# Designing a minibinder against a DinB family protein

A histidine on one target helix, with other histidines close by, marks this site on a DinB family protein from Xanthomonadaceae. The binder is a helical miniprotein of 74 residues. All structures and binding effects described here come from computation rather than measurement.

Target sequence: MRADIHSVLKTWERENETTLEVFSRVPEGRNEQTVVPDKGWTLGGLVWHICISERWFCAEVMGARPAGDNEVPADEMPATVAEMAAAFQRSHAALMQAVAEQGEDWVDEAVDFYGNPWTRMELLNLMLRHEAHHRGQLSILMMVAGGQPPTIYGAPGINLEDAL

Starting binder: SRARKLRAAIIFYYRETQEKDEELKKALLKAADIVAADDSEETREAVKEAIRKLGEKYGIEQFHVDYFKRLLDQ

Predicted starting complex, target first:
Amino acid sequence: MRADIHSVLKTWERENETTLEVFSRVPEGRNEQTVVPDKGWTLGGLVWHICISERWFCAEVMGARPAGDNEVPADEMPATVAEMAAAFQRSHAALMQAVAEQGEDWVDEAVDFYGNPWTRMELLNLMLRHEAHHRGQLSILMMVAGGQPPTIYGAPGINLEDAL
Amino acid sequence: SRARKLRAAIIFYYRETQEKDEELKKALLKAADIVAADDSEETREAVKEAIRKLGEKYGIEQFHVDYFKRLLDQ
């Protein structure tokens, strides 16, 4: 496996673990709470957006569609964050496999994204930045509902050697 | 398909922006359904114009409107 492909896939595994930890801190029963009154943002809505974004980037934008994943409706949000987290873990595993099956040249090919050519490698990295961006929003907004987000990346137990 | 990609992009837009207007959502998803039923160039051009008009009426940022229309050209 090319070193750059290996690096992005290992980063994706680390981000998945980190995102799941953040999800675990959303206060139970608060997923319907509006936290940005003018926009009607809810904690559950933000969690689910993070969950479905990997599928949207991989399957719809990049064309790496998991076997058997034909019409999973993004607007059928699970009732609890625990259910969303479980779906996210399954989706992540299936999408990792779908990307790994594409061959090494697939990441160098460009697709149209919002009127500009983006390589699939660039889009994989954009997907991870998008996830981190919304995860940062979620971390702040859960405190409005009485939640306590985890410390990420700075924990002594984070092993950067495994990420490399 | 174009229709699947458009439908997915509309759902992503609603969650990314936290848009709440349900009549707009219904109208945009109907546009995707029309293309799903008839993927002719004539239908795609009519749907692109309908999407443009919806963008003006509801104040959708041009960045999103342009992306929806571009998906019908792929």

Each step mutates the incumbent, the best binder so far, and is compared with it.

1. What follows from A9I, Y67L and R70T, when binder Ala9 grazes target Trp56, Tyr67 rests on target Trp56 and Tyr114, and Arg70 forms a salt bridge with target Asp112? The variant ranks lower and is dropped. It cannot be placed reliably, possibly because an aromatic contact and a charge pair go together.

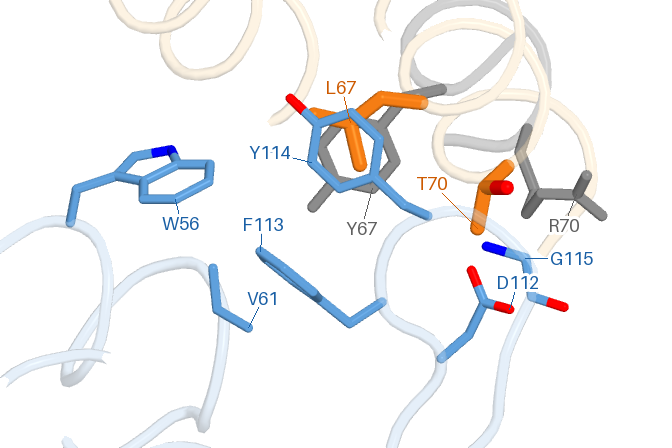
Y67L and R70T overlaid on the earlier pose near target Trp56, Asp112 and Tyr114, with old side chains gray, new ones orange and target residues blue. Dashes in these pictures mark polar contacts in a single prediction; a bond that most other predictions lack is treated as absent in the text.

2. Binder Ala8 touches target Glu60, Phe12 lies against target His49, Ser53, Trp56 and His130, and Phe63 meets target Tyr114. How do A8M, F12A and F63Y fare? They are predicted to destabilize the complex. The pose is uncertain; alanine may leave too much space at position 12.

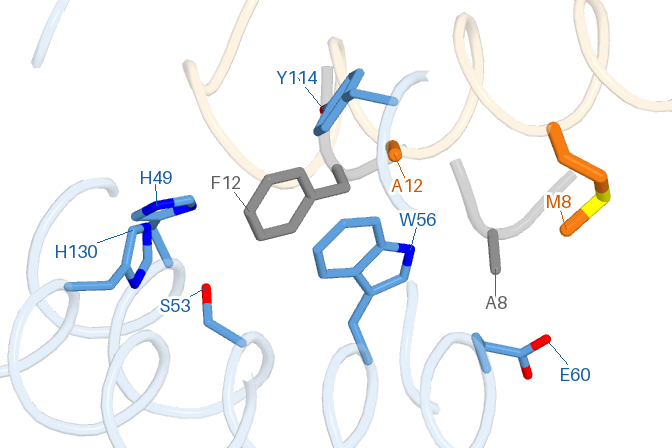
F12A and A8M near target His49, Trp56 and Glu60.

3. What about F12Q, R15F and Q18G, which replace that same Phe12, Arg15 against target His49 and Ile52, and Gln18 against target Trp41? The modelled interface improves, and all three carry forward. Gln12 hydrogen-bonds to target Ser53 and touches Trp56. Phe15 covers target Gly45, His49 and Ile52, with a backbone hydrogen bond to Trp41. Loop residue Gly18 bonds backbone to backbone with target Gly40. Better matching of polar and nonpolar groups may explain the shared gain.

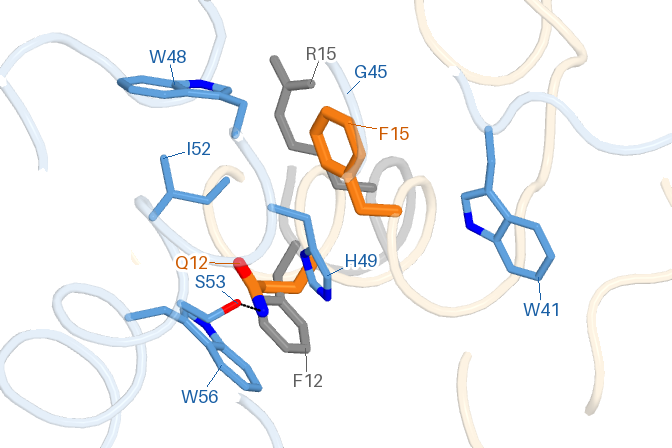
R15F and F12Q near target Trp41, His49, Ser53 and Trp56.

4. Do R7Y and F15E help, given Arg7's salt bridge to target Asp75 and Phe15's seat on the target helix? This design ranks far lower, with no dependable pose. A carboxylate probably suits the ring's niche poorly, although losing the salt bridge could also matter.

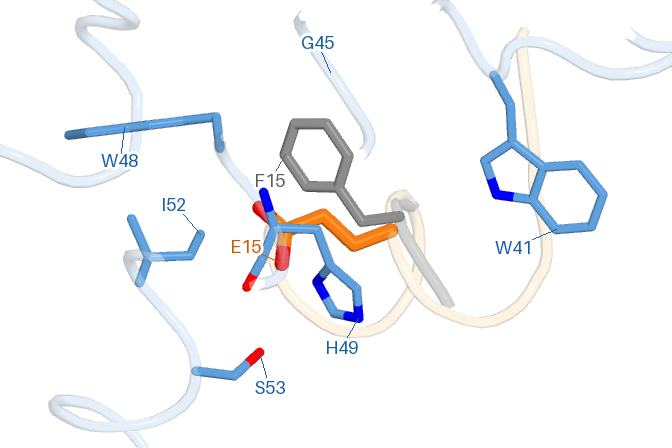
F15E overlaid on the earlier pose beside target Gly45, His49 and Ile52.

5. How does the complex respond to Q12S and G18V, at the residues bonded to target Ser53 and Gly40? The modelled interface deteriorates sharply, and no clear arrangement emerges. Serine may be too short to reach, while branched valine may restrict the binder loop.

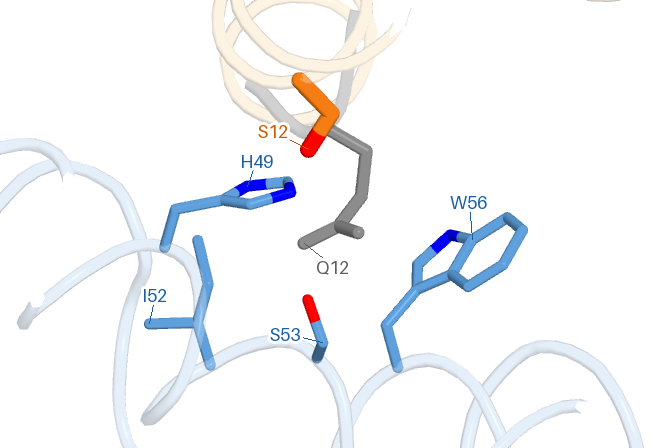
Q12S beside target Ser53 and Trp56.

6. Binder Arg4 pairs with target Asp69 near the like-charged Arg65, and binder Glu16 hydrogen-bonds to target His49, His130 and His134. What do R4H and E16M do? They are predicted to destabilize the complex greatly. Placement becomes unreliable, plausibly because methionine cannot reproduce the carboxylate's hydrogen bonds.

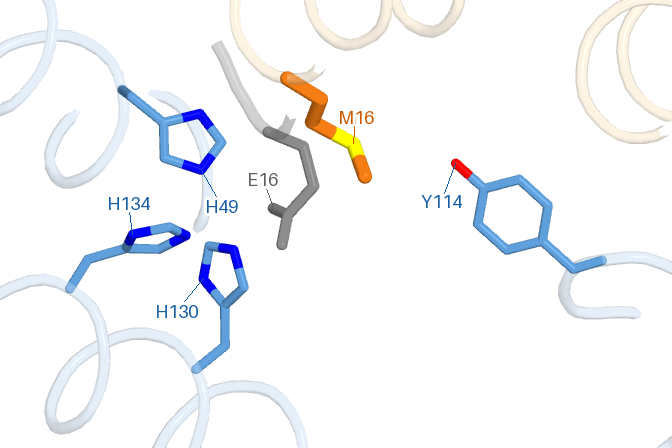
E16M among target His49, His130 and His134.

7. What comes of E19I, F68W and R70K, where only Arg70 has steady target partners, Asp112 and Gly115? The variant ranks higher and becomes the incumbent. Lys70 keeps the salt bridge and lies against target Asp112, while Ile19 and Trp68 make no lasting target contact. The gain could reflect lysine's fit or changes within the binder.

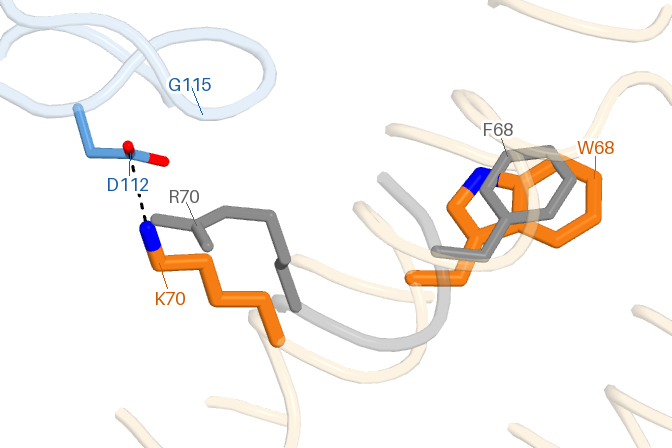
R70K and F68W with target Asp112 and Gly115.

8. Binder Arg4 now pairs with target Glu60, and binder His64 brushes target Tyr114. Where do R4Q and H64T leave the design? It ranks far lower and lacks a convincing pose. Removing the positive charge beside Glu60 is one possible cause.

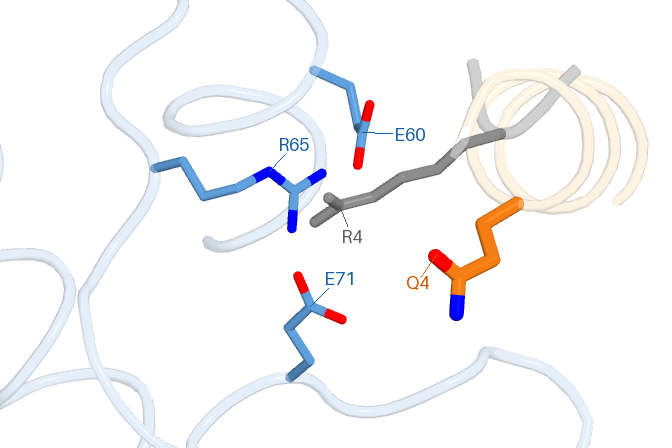
R4Q near target Glu60 and Arg65.

9. What happens with R4K, A8Q and E16M, when Arg4 and Ala8 touch target Glu60 and Glu16 engages the target histidines? The modelled interface deteriorates severely, leaving the binder's position unresolved. A second setback involving E16M points toward the glutamate without isolating it.

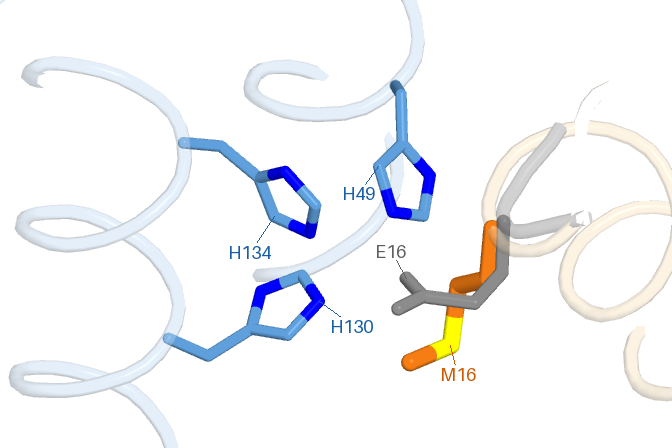
E16M overlaid on the earlier pose by target His49, His130 and His134.

10. How do R4K and Y67R perform, with Arg4 paired to target Glu60 and Tyr67 leaning on target Tyr114? Strong destabilization of the complex is predicted, and no trustworthy pose results. Arginine may substitute poorly for aromatic packing, or lysine may lack Arg4's reach.

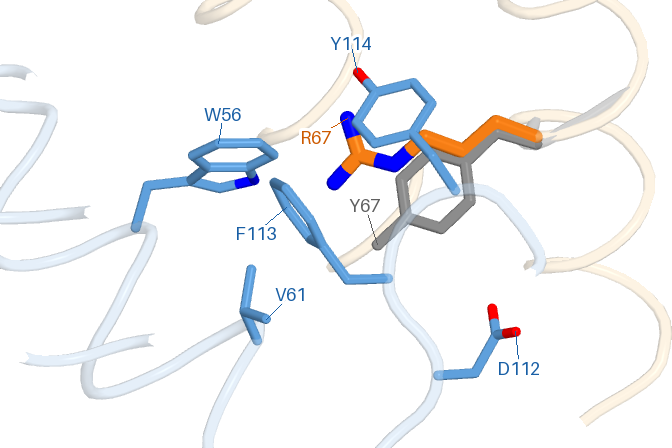
Y67R overlaid on the earlier pose near target Trp56, Phe113 and Tyr114.

11. Binder Gln12 bonds to target Ser53, His64 skims target Tyr114, and Trp68 has no steady partner. What do Q12H, H64F and W68F bring? The design ranks much lower. His12 contacts target His49 and Trp56 without the Ser53 bond, Phe64 meets target Tyr114, and binder Phe15 shifts its contacts. The added packing may not repay the lost hydrogen bond.

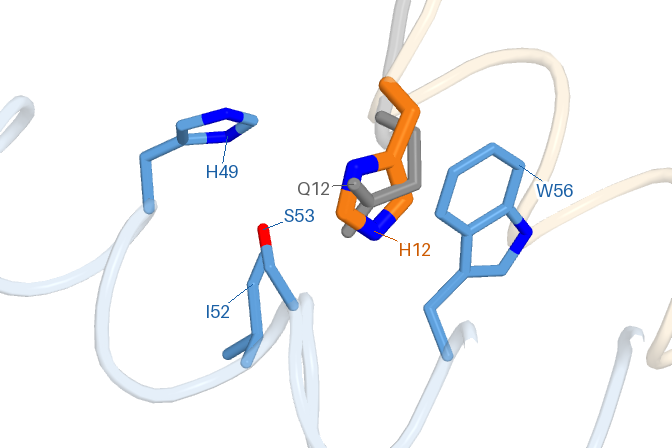
Q12H beside target His49, Ser53 and Trp56.

12. What is the effect of Y14L and K20T, where Tyr14 has no stable target contact and Lys20 lies along target Asp38, Lys39 and Gly40? They are predicted to stabilize the complex, and both are kept. Thr20 touches only target Lys39, and Leu14 stays uninvolved. Binder Lys5 reaches target Glu60, while Phe15 trades target Trp48 and Ile52 for Trp41 and Leu46. Removing a positive charge beside Lys39 may help.

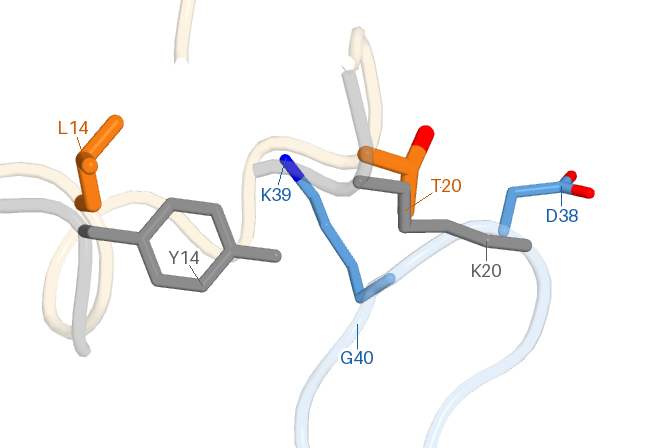
K20T and Y14L with target Asp38, Lys39 and Gly40.

13. How do R4K, E16Q and G18Y fare, replacing the partners of target Glu60 and Arg65, the histidines, and Gly40, respectively? The variant ranks far lower, with no settled pose. A neutral amide may serve the histidines less well, and tyrosine may crowd the loop, but their effects cannot be separated from R4K.

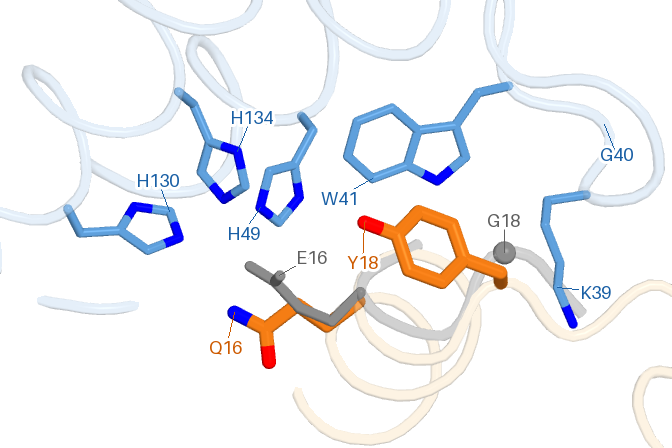
E16Q and G18Y near target Gly40, His49, His130 and His134.

14. Binder Ile11 rests on target Ala74, and Gln12 on target Ser53 and Trp56. What follows I11A and Q12F? The modelled interface deteriorates markedly. Ala11 hardly reaches Ala74, and Phe12 contacts target His49, Trp56 and His130 but cannot bond to Ser53. This again suggests that polar contact matters more than bulk at position 12.

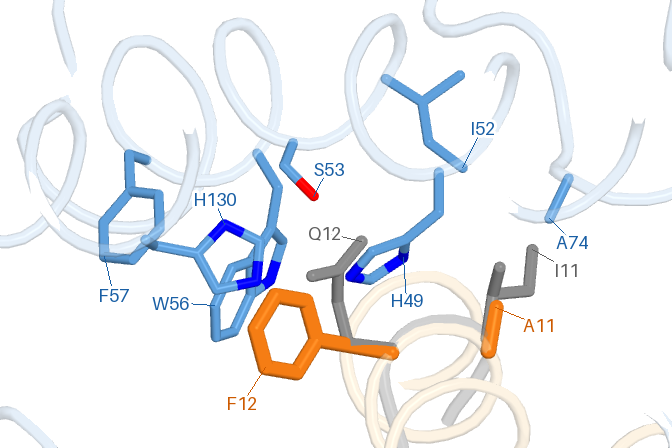
Q12F and I11A near target Ser53, Trp56 and Ala74.

15. What about T17S and F63I, given Thr17's backbone hydrogen bond to target Lys39 and Phe63's contact with target Tyr114? The design ranks higher and takes over as incumbent. Ser17 and Ile63 preserve the same interactions, so the contacts do not explain the gain.

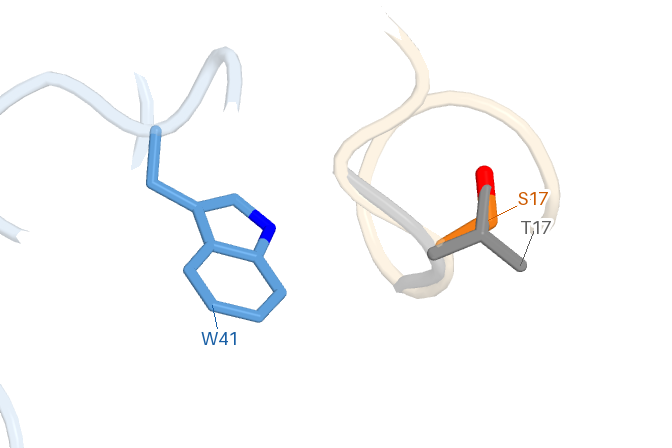
T17S beside target Trp41.

16. Binder Ile11 now only brushes target Ile52, Ala74 and Asp75, and the binder's terminal Gln74 grazes target Asp112. What do I11K and Q74F do? They are predicted to destabilize the complex substantially. Lys11 scarcely meets Asp75, Phe74 finds no steady partner, and binder Gly18 and Thr20 lose their hold on the target loop. The binder may have shifted as a whole.

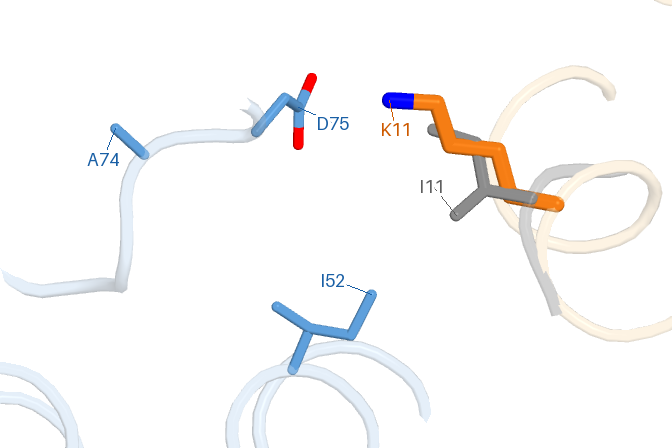
I11K near target Ile52, Ala74 and Asp75.

17. What results from Q12Y, F15Q and K70T, when Gln12 bonds to target Ser53, Phe15 nestles among target Trp41, Gly45, Leu46 and His49, and Lys70 pairs with target Asp112? The variant ranks far lower. Tyr12 and Gln15 hydrogen-bond to target His130 and His49, respectively, while Thr70 just skims Asp112. These bonds apparently fail to offset the lost ring packing, Ser53 bond and salt bridge.

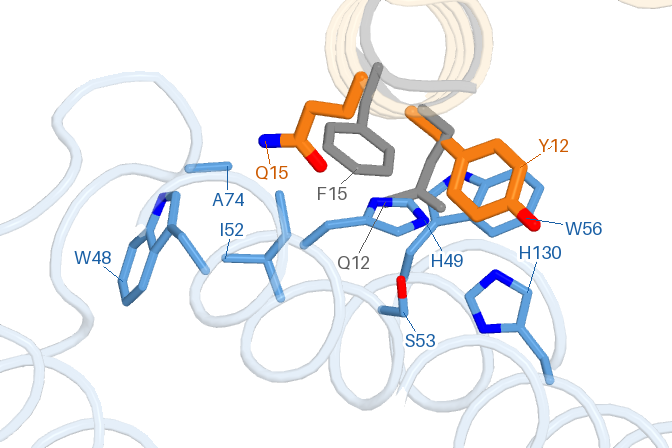
F15Q and Q12Y near target His49, Ile52, Trp56 and His130.

The best design is the incumbent from step 15, carrying F12Q, Y14L, R15F, T17S, Q18G, E19I, K20T, F63I, F68W and R70K. It ranks far higher than the start, and its interface is predicted with confidence.

Final binder: SRARKLRAAIIQYLFESGITDEELKKALLKAADIVAADDSEETREAVKEAIRKLGEKYGIEQIHVDYWKKLLDQ

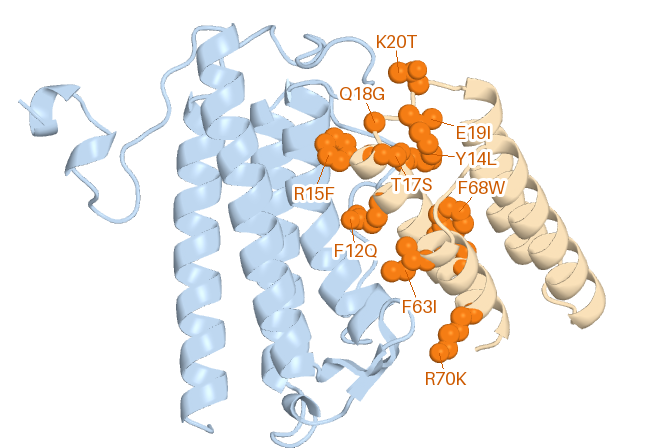
The final complex, with the target pale blue, the binder pale orange and side chains that differ from the start as orange spheres.

What does this target want? Mutations came in groups, so each preference is an inference. On the binder's first helix, the predictions favor glutamate at 16 for target His49, His130 and His134, an aromatic ring at 15 for the Trp41 niche, and glutamine at 12 to reach Ser53. Binder Arg4 and Arg7 face target Glu60 and Asp75. In the binder loop, glycine at 18 and a small neutral residue at 20 suit target Gly40 and Lys39. On the fourth helix, the predictions favor a hydrophobic residue at 63 and tyrosine at 67 against target Tyr114, plus a positive charge at 70 for target Asp112. They disfavor designs that neutralize position 16, make 15 polar, enlarge 18, put a ring or a short side chain at 12, or replace Arg4, Ile11 or Tyr67.